# Fitting an antibody Fv to a Bacteroides DUF4248 protein

A surface rich in glycine and alanine offers few side chains to grip and leaves polar backbone within reach. This site, built from helices and adjoining loops of a DUF4248 domain-containing protein from Bacteroides, posed that problem: how to cover shallow nonpolar patches while satisfying the peptide groups beside them. The structures and binding effects below were plausible computed estimates, and none was measured.

Target sequence: MITTTEEPAFLIRSYGKGELAALYLPHLHPRSALASFNDWIGRFPGLGTALQQAGLAANARRYTPAQVKLIVGALGEP

Starting Fv: VH: QVQLQQSGPELVRPGASVKMSCKASGYSSDSGFDHWVKQRPGQALEWIGMINSLFGTTTLNQKFRGKATLNVDKSSNTAYMQLSSLTSEDSAVYYCARVEYGRTYWGQGTTLTVSS VL: DIQMTQSPASLSASVGETVTITCRASENANGNLTWYQQKQGKSPQLLVYNTDNLGEGVPSRFSGSGSGTQFSLKINSLQPEDFGGYFCQHADDSSVTFGGGTKLEVK

A model of the two together, with the target as the first chain:
Amino acid sequence: MITTTEEPAFLIRSYGKGELAALYLPHLHPRSALASFNDWIGRFPGLGTALQQAGLAANARRYTPAQVKLIVGALGEP
Amino acid sequence: QVQLQQSGPELVRPGASVKMSCKASGYSSDSGFDHWVKQRPGQALEWIGMINSLFGTTTLNQKFRGKATLNVDKSSNTAYMQLSSLTSEDSAVYYCARVEYGRTYWGQGTTLTVSS
Amino acid sequence: DIQMTQSPASLSASVGETVTITCRASENANGNLTWYQQKQGKSPQLLVYNTDNLGEGVPSRFSGSGSGTQFSLKINSLQPEDFGGYFCQHADDSSVTFGGGTKLEVK
């Protein structure tokens, strides 16, 4: 018996930084995906500053739902 | 698809202030980034700054600090730019550009003429 | 802030010719280089993003290339609608910088 499972749409929720990076860059190794994703965010005008104002600490390991909404609003859904 | 409609042309005297608007319509996000750009006749574009609609986070080109003030009204999905202490150097076409979901949309431009 | 130096400032060419416009960055631009077309009195229209990716609906006669500090826009087999203004853009978190522009005129 073959069961098909539909993938859910991208949900705005809290994500680990590595978790979200892997959704955007699924063909890279996890370490490379995180590094590239951090670089992509840092090069987008105003996004890094908006994330900091939304409470993203320099050593944070996760994004809050509001921070994810900022990222998706800038970059599009993964 | 997002469409941007900018406010109409302005003719003002030196020393005055002016406020321009940029209204987004269509399927627009409440977390977009609104940019403002200046272009004098026959010259290159010059970035003024941007404001994020979700938190109102503003980044300005250092050259325009004290000259330009950016605001957003989420309820009307409208970005605003105020220019103060106008001089003839401020005469230009001003564009807004909205970046959302990886796409950039441009307004039609607002012509500002500062004349004594 | 990174500075963008665009050349040539003006260029005359005939329909069917191939032209190249360049932008040089004062620092490594990390491939974050965009090309726009702007007709007189009109808002900019995207041609190329991230150095070499064509915008939606942009004809394949346009191509971008480059890395580091040196970038080019190439237009193969010019069409009448290609005459007008062109400029590059670089951006990072704190700034957006435009090249000085190139006016492409019919010879």
């Amino acid at each position: 018996m073959i069961t098909t499972t539909e993938e859910p749409a991208f949900l705005i929720r809290s994500y680990g930084k590595g978790e979200l990076a892997a959704l955007y860059l699924p063909h890279l190794h996890p370490r490379s995906a995180l590094a590239s994703f951090n670089d992509w965010i840092g090069r987008f005008p105003g996004l890094g500053t908006a994330l900091q104002q939304a409470g993203l600490a320099a050593n944070a390991r996760r994004y809050t739902p509001a921070q994810v909404k900022l990222i998706v609003g800038a970059l599009g859904e993964p | 698809q997002v469409q941007l409609q900018q406010s109409g042309p302005e003719l003002v005297r030196p020393g005055a202030s002016v406020k321009m608007s940029c209204k987004a319509s269509g399927y627009s996000s409440d977390s977009g980034f609104d940019h403002w750009v200046k272009q004098r006749p026959g010259q290159a574009l010059e970035w003024i700054g941007m404001i994020n609609s979700l938190f109102g986070t503003t980044t300005l080109n250092q050259k325009f600090r004290g000259k330009a003030t950016l605001n957003v009204d989420k309820s009307s999905n409208t970005a605003y730019m105020q220019l103060s202490s106008l001089t003839s150097e401020d005469s230009a076409v001003y564009y807004c550009a909205r970046v959302e979901y990886g796409r950039t949309y441009w307004g039609q431009g607002t012509t500002l003429t500062v004349s004594s | 802030d990174i500075q963008m130096t665009q050349s040539p400032a003006s260029l005359s060419a005939s329909v069917g010719e191939t032209v190249t416009i360049t932008c040089r960055a004062s620092e490594n631009a990390n491939g974050n280089l965009t090309w726009y077309q702007q007709k007189q009195g009109k808002s900019p229209q995207l041609l190329v993003y991230n150095t070499d990716n064509l915008g939606e609906g942009v004809p394949s006669r346009f191509s971008g290339s480059g890395s580091g500090t040196q970038f080019s826009l190439k237009i193969n087999s010019l069409q009448p609608e290609d005459f007008g203004g062109y400029f590059c853009q670089h951006a990072d978190d704190s700034s957006v910088t435009f090249g000085g522009g190139t006016k492409l005129e019919v010879k």

Heavy- and light-chain residues carry the prefixes H: and L:, and target residues carry none. Numbering runs sequentially along each chain. Each step was compared with the parent, the best design up to that point.

## Step 1: H:T59Y, L:N32D, L:D93T

H:T59 grazed G46 and T49, and L:N32 rested against R43. L:D93, in CDR-L3, hydrogen-bonded to the backbone of G42 and G46 through T49, and to the T49 side chain. Together, the substitutions likely made a far looser binder, and were dropped. No reliable pose emerged. Threonine may have failed to reproduce aspartate's bonding, but the three effects could not be separated.

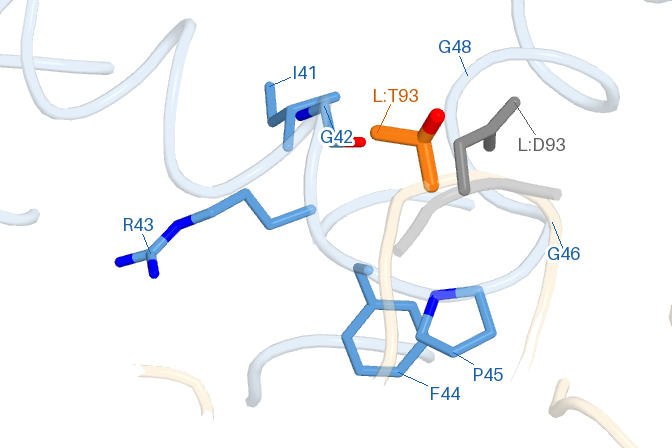
L:D93T is overlaid on the parent's pose near G42 to G46 and G48, with the old side chain gray, the new one orange and target residues blue. The close-ups each come from a single predicted structure, whose polar contacts are dashed; the text goes by what most predictions agree on, which may be fewer bonds.

## Step 2: H:N52D, H:Y101T, L:G31D

H:N52 brushed L70 and L:G31 brushed R43. H:Y101, in CDR-H3, lay against V72, G73 and G76, with a backbone hydrogen bond to G73. The predicted effect on binding was strongly detrimental, so the parent stayed. The complex could not be placed with confidence. Two new carboxylates at the interface could have been costly to desolvate, though the threonine was equally open to suspicion.

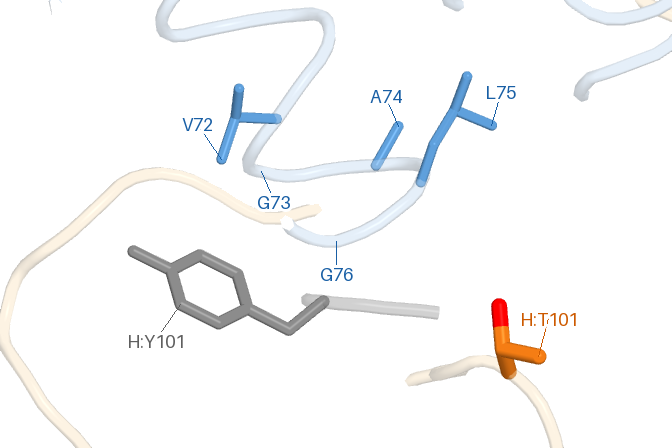
H:Y101T is overlaid on the parent's pose beside V72 to G76.

## Step 3: L:D93Y

L:D93 met the target where the P45 loop entered a helix, bonding to consecutive backbone groups. Tyrosine alone was predicted to make the Fv bind far worse, and was rejected. It left no dependable pose. A helix's first turn exposes backbone NH groups that suit a compact acceptor such as aspartate. A bulky phenol probably could neither fit there nor replace those bonds.

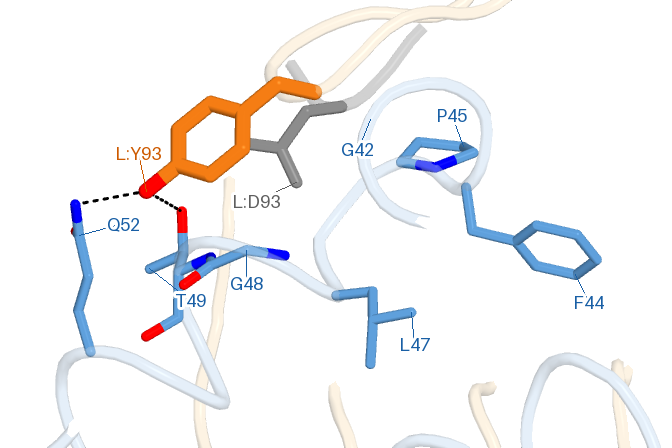
L:D93Y is shown with G42, F44, P45, L47, G48, T49 and Q52.

## Step 4: H:S31R, H:T57H, L:V96I

H:S31 hydrogen-bonded to the K69 backbone. H:T57 touched T49, A50 and Q53, bonding to the last, and L:V96 leaned on P45. The variant's predicted affinity fell far below the parent's, and it was set aside. Its binding geometry was unresolved. All three side chains grew and arginine brought positive charge near K69, so crowding or repulsion was plausible.

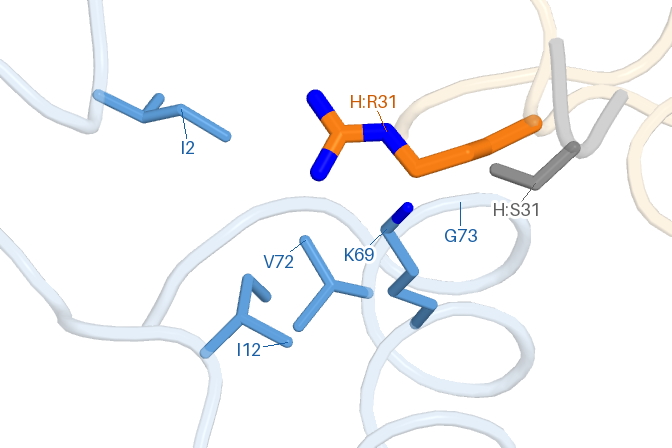
H:S31R is shown with I2, I12, K69, V72 and G73.

## Step 5: H:F55H, L:A29Y, L:D92S

H:F55, in CDR-H2, covered A54 and L70. L:A29 had no lasting target contact, and L:D92 skimmed G42 through P45. According to the prediction, the variant was much worse at holding the target, and it went no further. No convincing complex formed. Polar histidine may have suited the alanine and leucine patch poorly, although it was not tested alone.

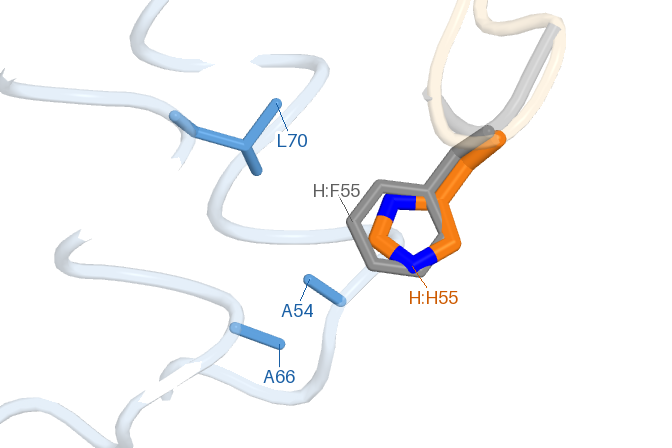
H:F55H is shown with A54, A66 and L70.

## Step 6: H:Y101N

H:Y101 combined contact along V72, G73 and G76 with a main-chain bond to G73. Asparagine likely made the binder neither tighter nor looser, and the parent was retained. The packing disappeared while the backbone bond survived. This suggested that the ring added little net benefit and that the loop's main chain mattered more.

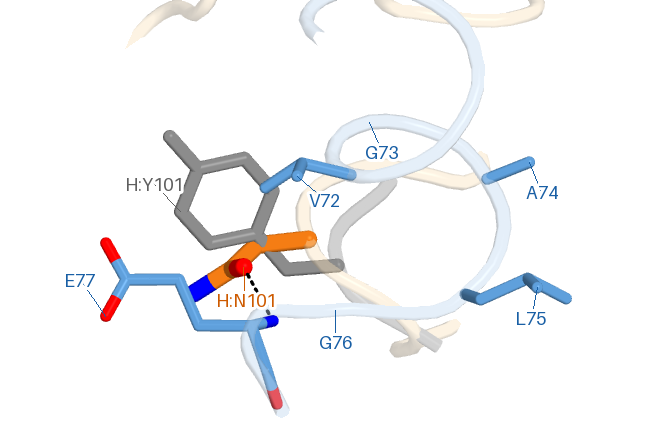
H:Y101N is shown beside V72 to E77.

## Step 7: L:N32Q

L:N32, in CDR-L1, sat against R43. The computed effect of lengthening it to glutamine was detrimental, and asparagine was kept. L:Q32 still touched R43 and added a hydrogen bond to it, so the contacts did not explain the loss. The longer, more flexible side chain may have cost more to immobilize than the bond returned.

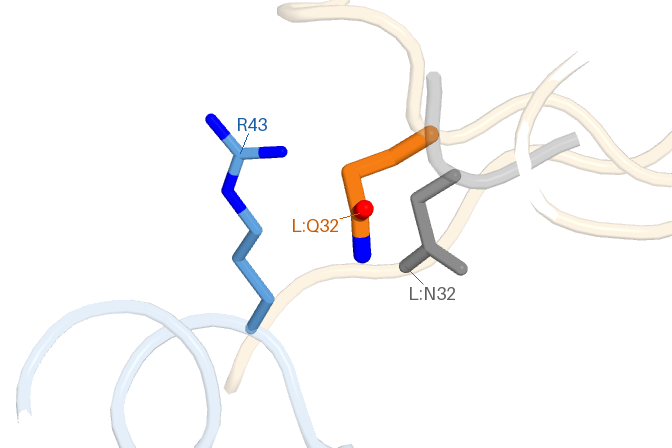
L:N32Q is shown with R43.

## Step 8: H:T57F, H:Y101N, L:D92S

H:T57 contacted T49 and A50 and bonded to Q53, H:Y101 lay along V72, G73 and G76, and L:D92 lightly met G42 through P45. The combination was predicted to bind the target better and became the parent.

H:F57 gave up the hydrogen bond and spread over A50, Q53 and A54. H:N101 made backbone bonds to both G73 and A74 and touched G76, while L:S92 only skirted R43, P45 and G46. Elsewhere, H:F33 gained contact with A50, H:M50 with P45 and L:D93 with T49. The salt bridge from H:D30 to K69 was lost, as were H:S31's bond to K69 and H:L54's contact with L70.

A flat ring on an alanine-rich helix face was a plausible source of the gain. However, H:Y101N had been neutral alone and the other two were not isolated, so credit belonged to the set.

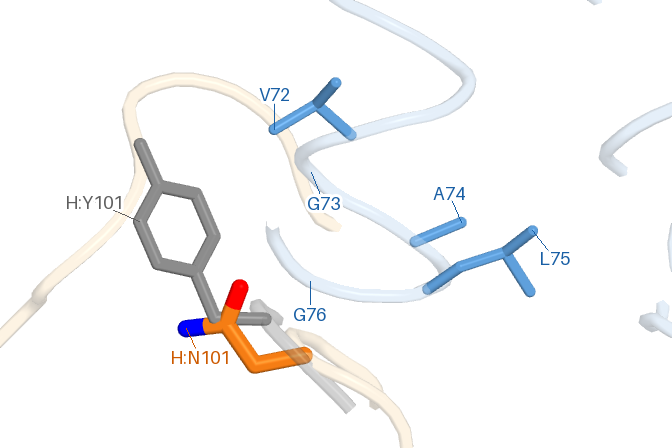
H:Y101N is shown beside V72 to G76.

## Step 9: H:S29K, H:F55L, L:S92G

H:S29 just reached G73, H:F55 now rested on A66 and L70, and L:S92 skirted R43, P45 and G46. Modelled affinity dropped sharply relative to the new parent, which was kept. The variant had no trustworthy pose. Leucine preserved nonpolar character but changed shape, glycine could have loosened CDR-L3, and lysine added charge. Any of these might have contributed.

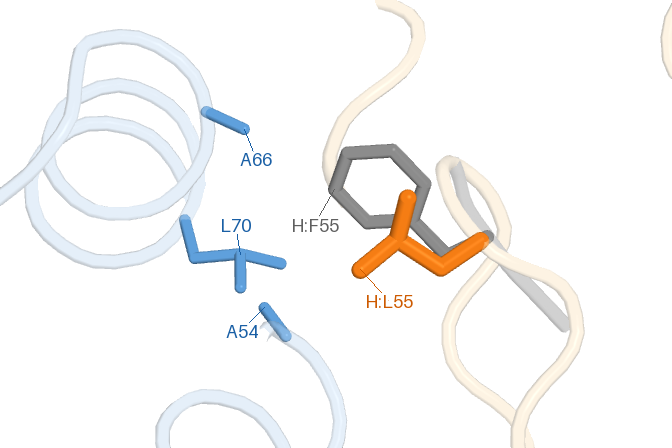
H:F55L is shown with A54, A66 and L70.

## Step 10: H:S31A, H:F55H, L:D93T

H:S31 lightly touched K69, L70, G73 and A74, H:F55 covered A66 and L70, and L:D93 bonded along G46 through T49. The prediction made this variant far worse at holding the target, and it was discarded. Its placement was uncertain. H:F55H and L:D93T had each appeared in an earlier unfavorable combination, which raised suspicion of both without isolating either.

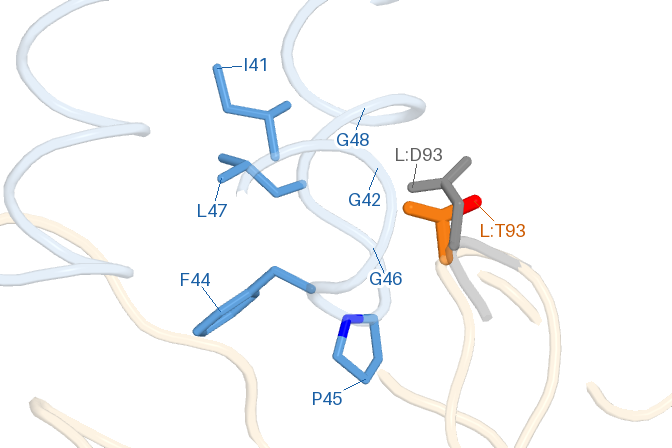
L:D93T is overlaid on the parent's pose near G42 and F44 to G48.

## Step 11: L:N30R

L:N30 formed a hydrogen bond to R43 through its backbone. Arginine likely left binding about as tight as before, and was not adopted. L:R30 made a salt bridge with D39 in place of that bond. Water competes well for charges at an interface's edge, so the exchange may have brought little net gain.

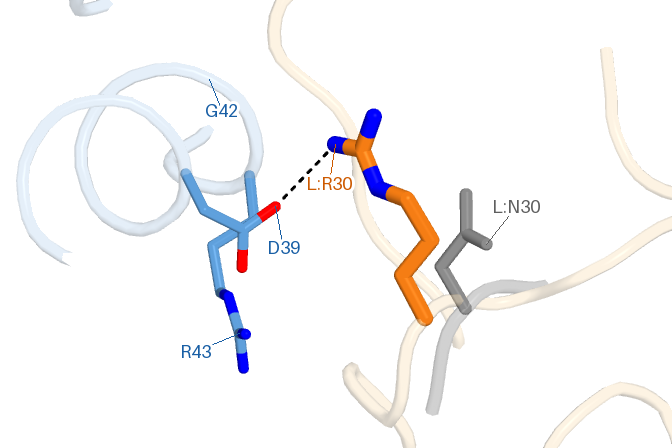
L:N30R is shown with D39, G42 and R43.

## Step 12: H:F33V, H:F57W, H:N101F

H:F33, in CDR-H1, nestled against F44, G46, L47 and A50. H:F57 covered A50, Q53 and A54, and H:N101 made backbone bonds to G73 and A74. The expected effect on binding was severely detrimental, and the parent stood. No credible pose remained. Valine could have left a central cavity, and the two larger rings could have crowded their neighbors, though the similar tyrosine had once fitted at H:101.

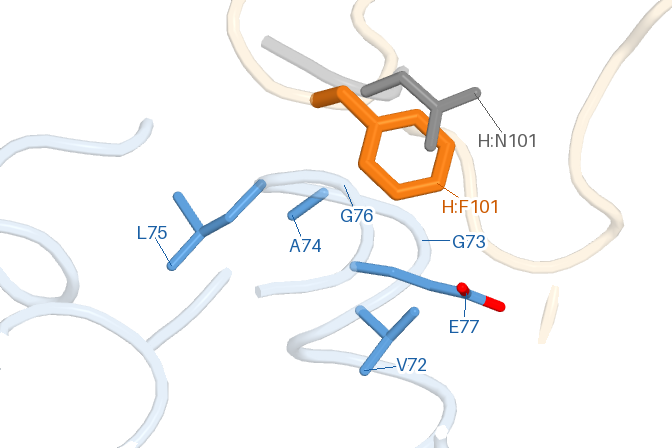
H:N101F is overlaid on the parent's pose beside V72 to E77.

## Step 13: H:S29Y, H:F55V, H:V99I

H:S29 grazed G73, H:F55 lay on A66 and L70, and H:V99 touched F44. This variant was predicted to bind worse and was not carried forward.

H:Y29 reached V72 and bonded to E77, H:V55 shifted to A50, Q53 and A54, and H:I99 stayed on F44. H:S31 regained K69 and H:L54 regained L70, but H:F57 lost A54, and H:N101 lost its A74 bond and G76 contact. The Fv seemed to have shifted back toward its starting arrangement, though which substitution moved it was unclear.

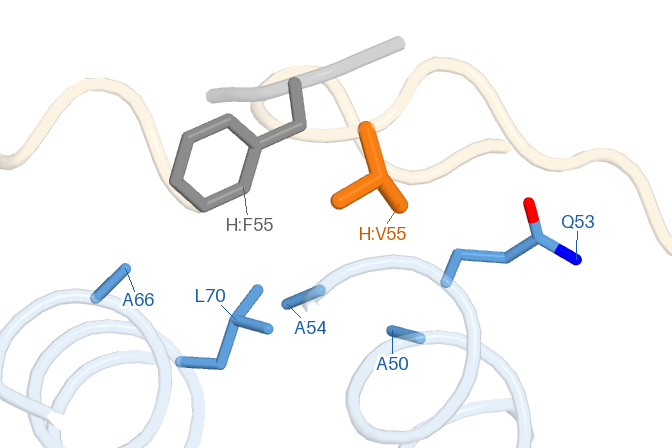
H:F55V is shown with A50, Q53, A54, A66 and L70.

## Step 14: H:F33L, H:F57I, H:G102Y

H:F33 met F44, G46, L47 and A50, H:F57 spanned A50, Q53 and A54, and H:G102 bonded backbone to backbone with A74. Computed affinity decreased greatly against the parent, and all three were dropped. The variant could not be positioned reliably. Two flat rings were removed while a large one replaced a closely approaching glycine, so both gaps and clashes were possible.

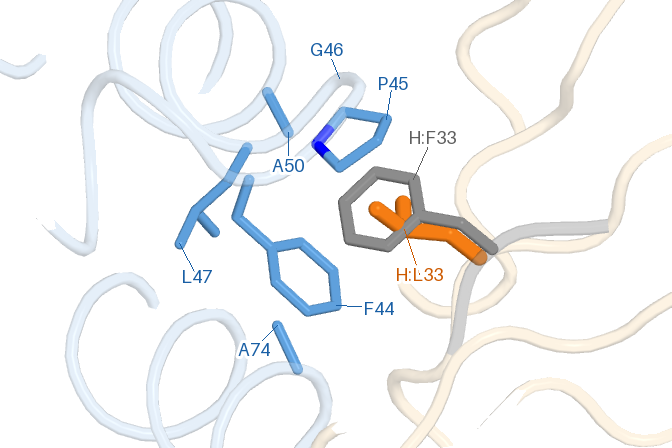
H:F33L is shown with F44 to L47, A50 and A74.

## Step 15: L:D93N

L:D93 bonded to the backbone from G46 through T49 and to the T49 side chain. By prediction, asparagine held the target about equally well, and aspartate remained. L:N93 kept the bonds to G46, G48 and T49 but lost the one to L47, and L:V96 lost contact with P45. Set beside the tyrosine and threonine variants, this suggested that aspartate's shape and an accepting oxygen mattered more than its charge.

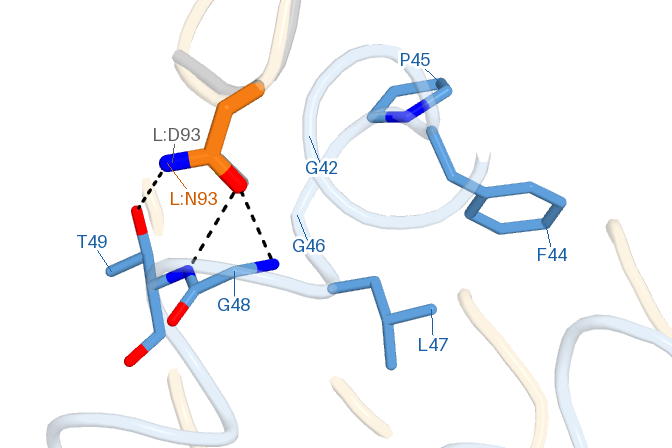
L:D93N is shown with G42 and F44 to T49.

## Step 16: H:V99T

H:V99, in CDR-H3, rested against F44. Threonine likely made a tighter binder, and this variant became the parent. H:T99 kept the F44 contact, and L:D93 gained packing against G46. Threonine matches valine's branched shape with a hydroxyl replacing a methyl, which may have helped the loops settle. It made no new target hydrogen bond, so the contacts explained little of the gain.

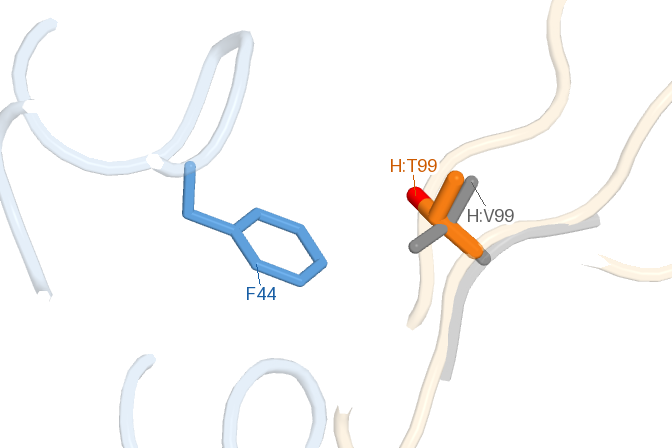
H:V99T is shown with F44.

## The final design

The best design carried H:T57F, H:V99T, H:Y101N and L:D92S. It was predicted to bind far better than the starting Fv, with a confidently modelled interface.

Final Fv: VH: QVQLQQSGPELVRPGASVKMSCKASGYSSDSGFDHWVKQRPGQALEWIGMINSLFGFTTLNQKFRGKATLNVDKSSNTAYMQLSSLTSEDSAVYYCARTENGRTYWGQGTTLTVSS VL: DIQMTQSPASLSASVGETVTITCRASENANGNLTWYQQKQGKSPQLLVYNTDNLGEGVPSRFSGSGSGTQFSLKINSLQPEDFGGYFCQHASDSSVTFGGGTKLEVK

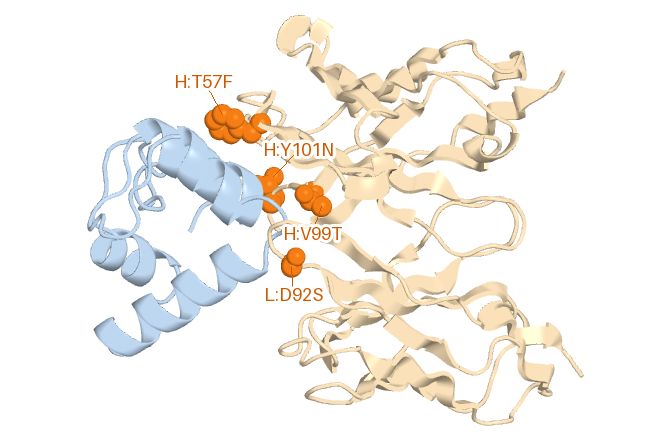
The whole final complex is shown with the target pale blue, the binder pale orange and side chains differing from the start as orange spheres.

## What this target wants

The predictions favored a compact acceptor, aspartate or asparagine, at L:93 against the backbone from G46 through T49. They also favored backbone pairing of H:N101 and H:G102 with G73 and A74, which needed no aromatic side chain.

The best model covered the nonpolar surface with phenylalanines: H:F33 at F44, L47 and A50, H:F55 at A66 and L70, and H:F57 at A50, Q53 and A54. Every variant replacing one of these rings was predicted to bind worse, though each also carried other substitutions. Around them, H:M50 and L:A91 contacted P45, and H:L54 met K69. Threonine was preferred to valine at H:99 beside F44, and asparagine to glutamine at L:32 beside R43.

The predictions argued against a bulky ring at L:93 and, less directly, against threonine there or disturbing the three phenylalanines. They gave little reason to pursue peripheral salt bridges, since adding one to D39 was neutral and the one to K69 vanished in a favorable step.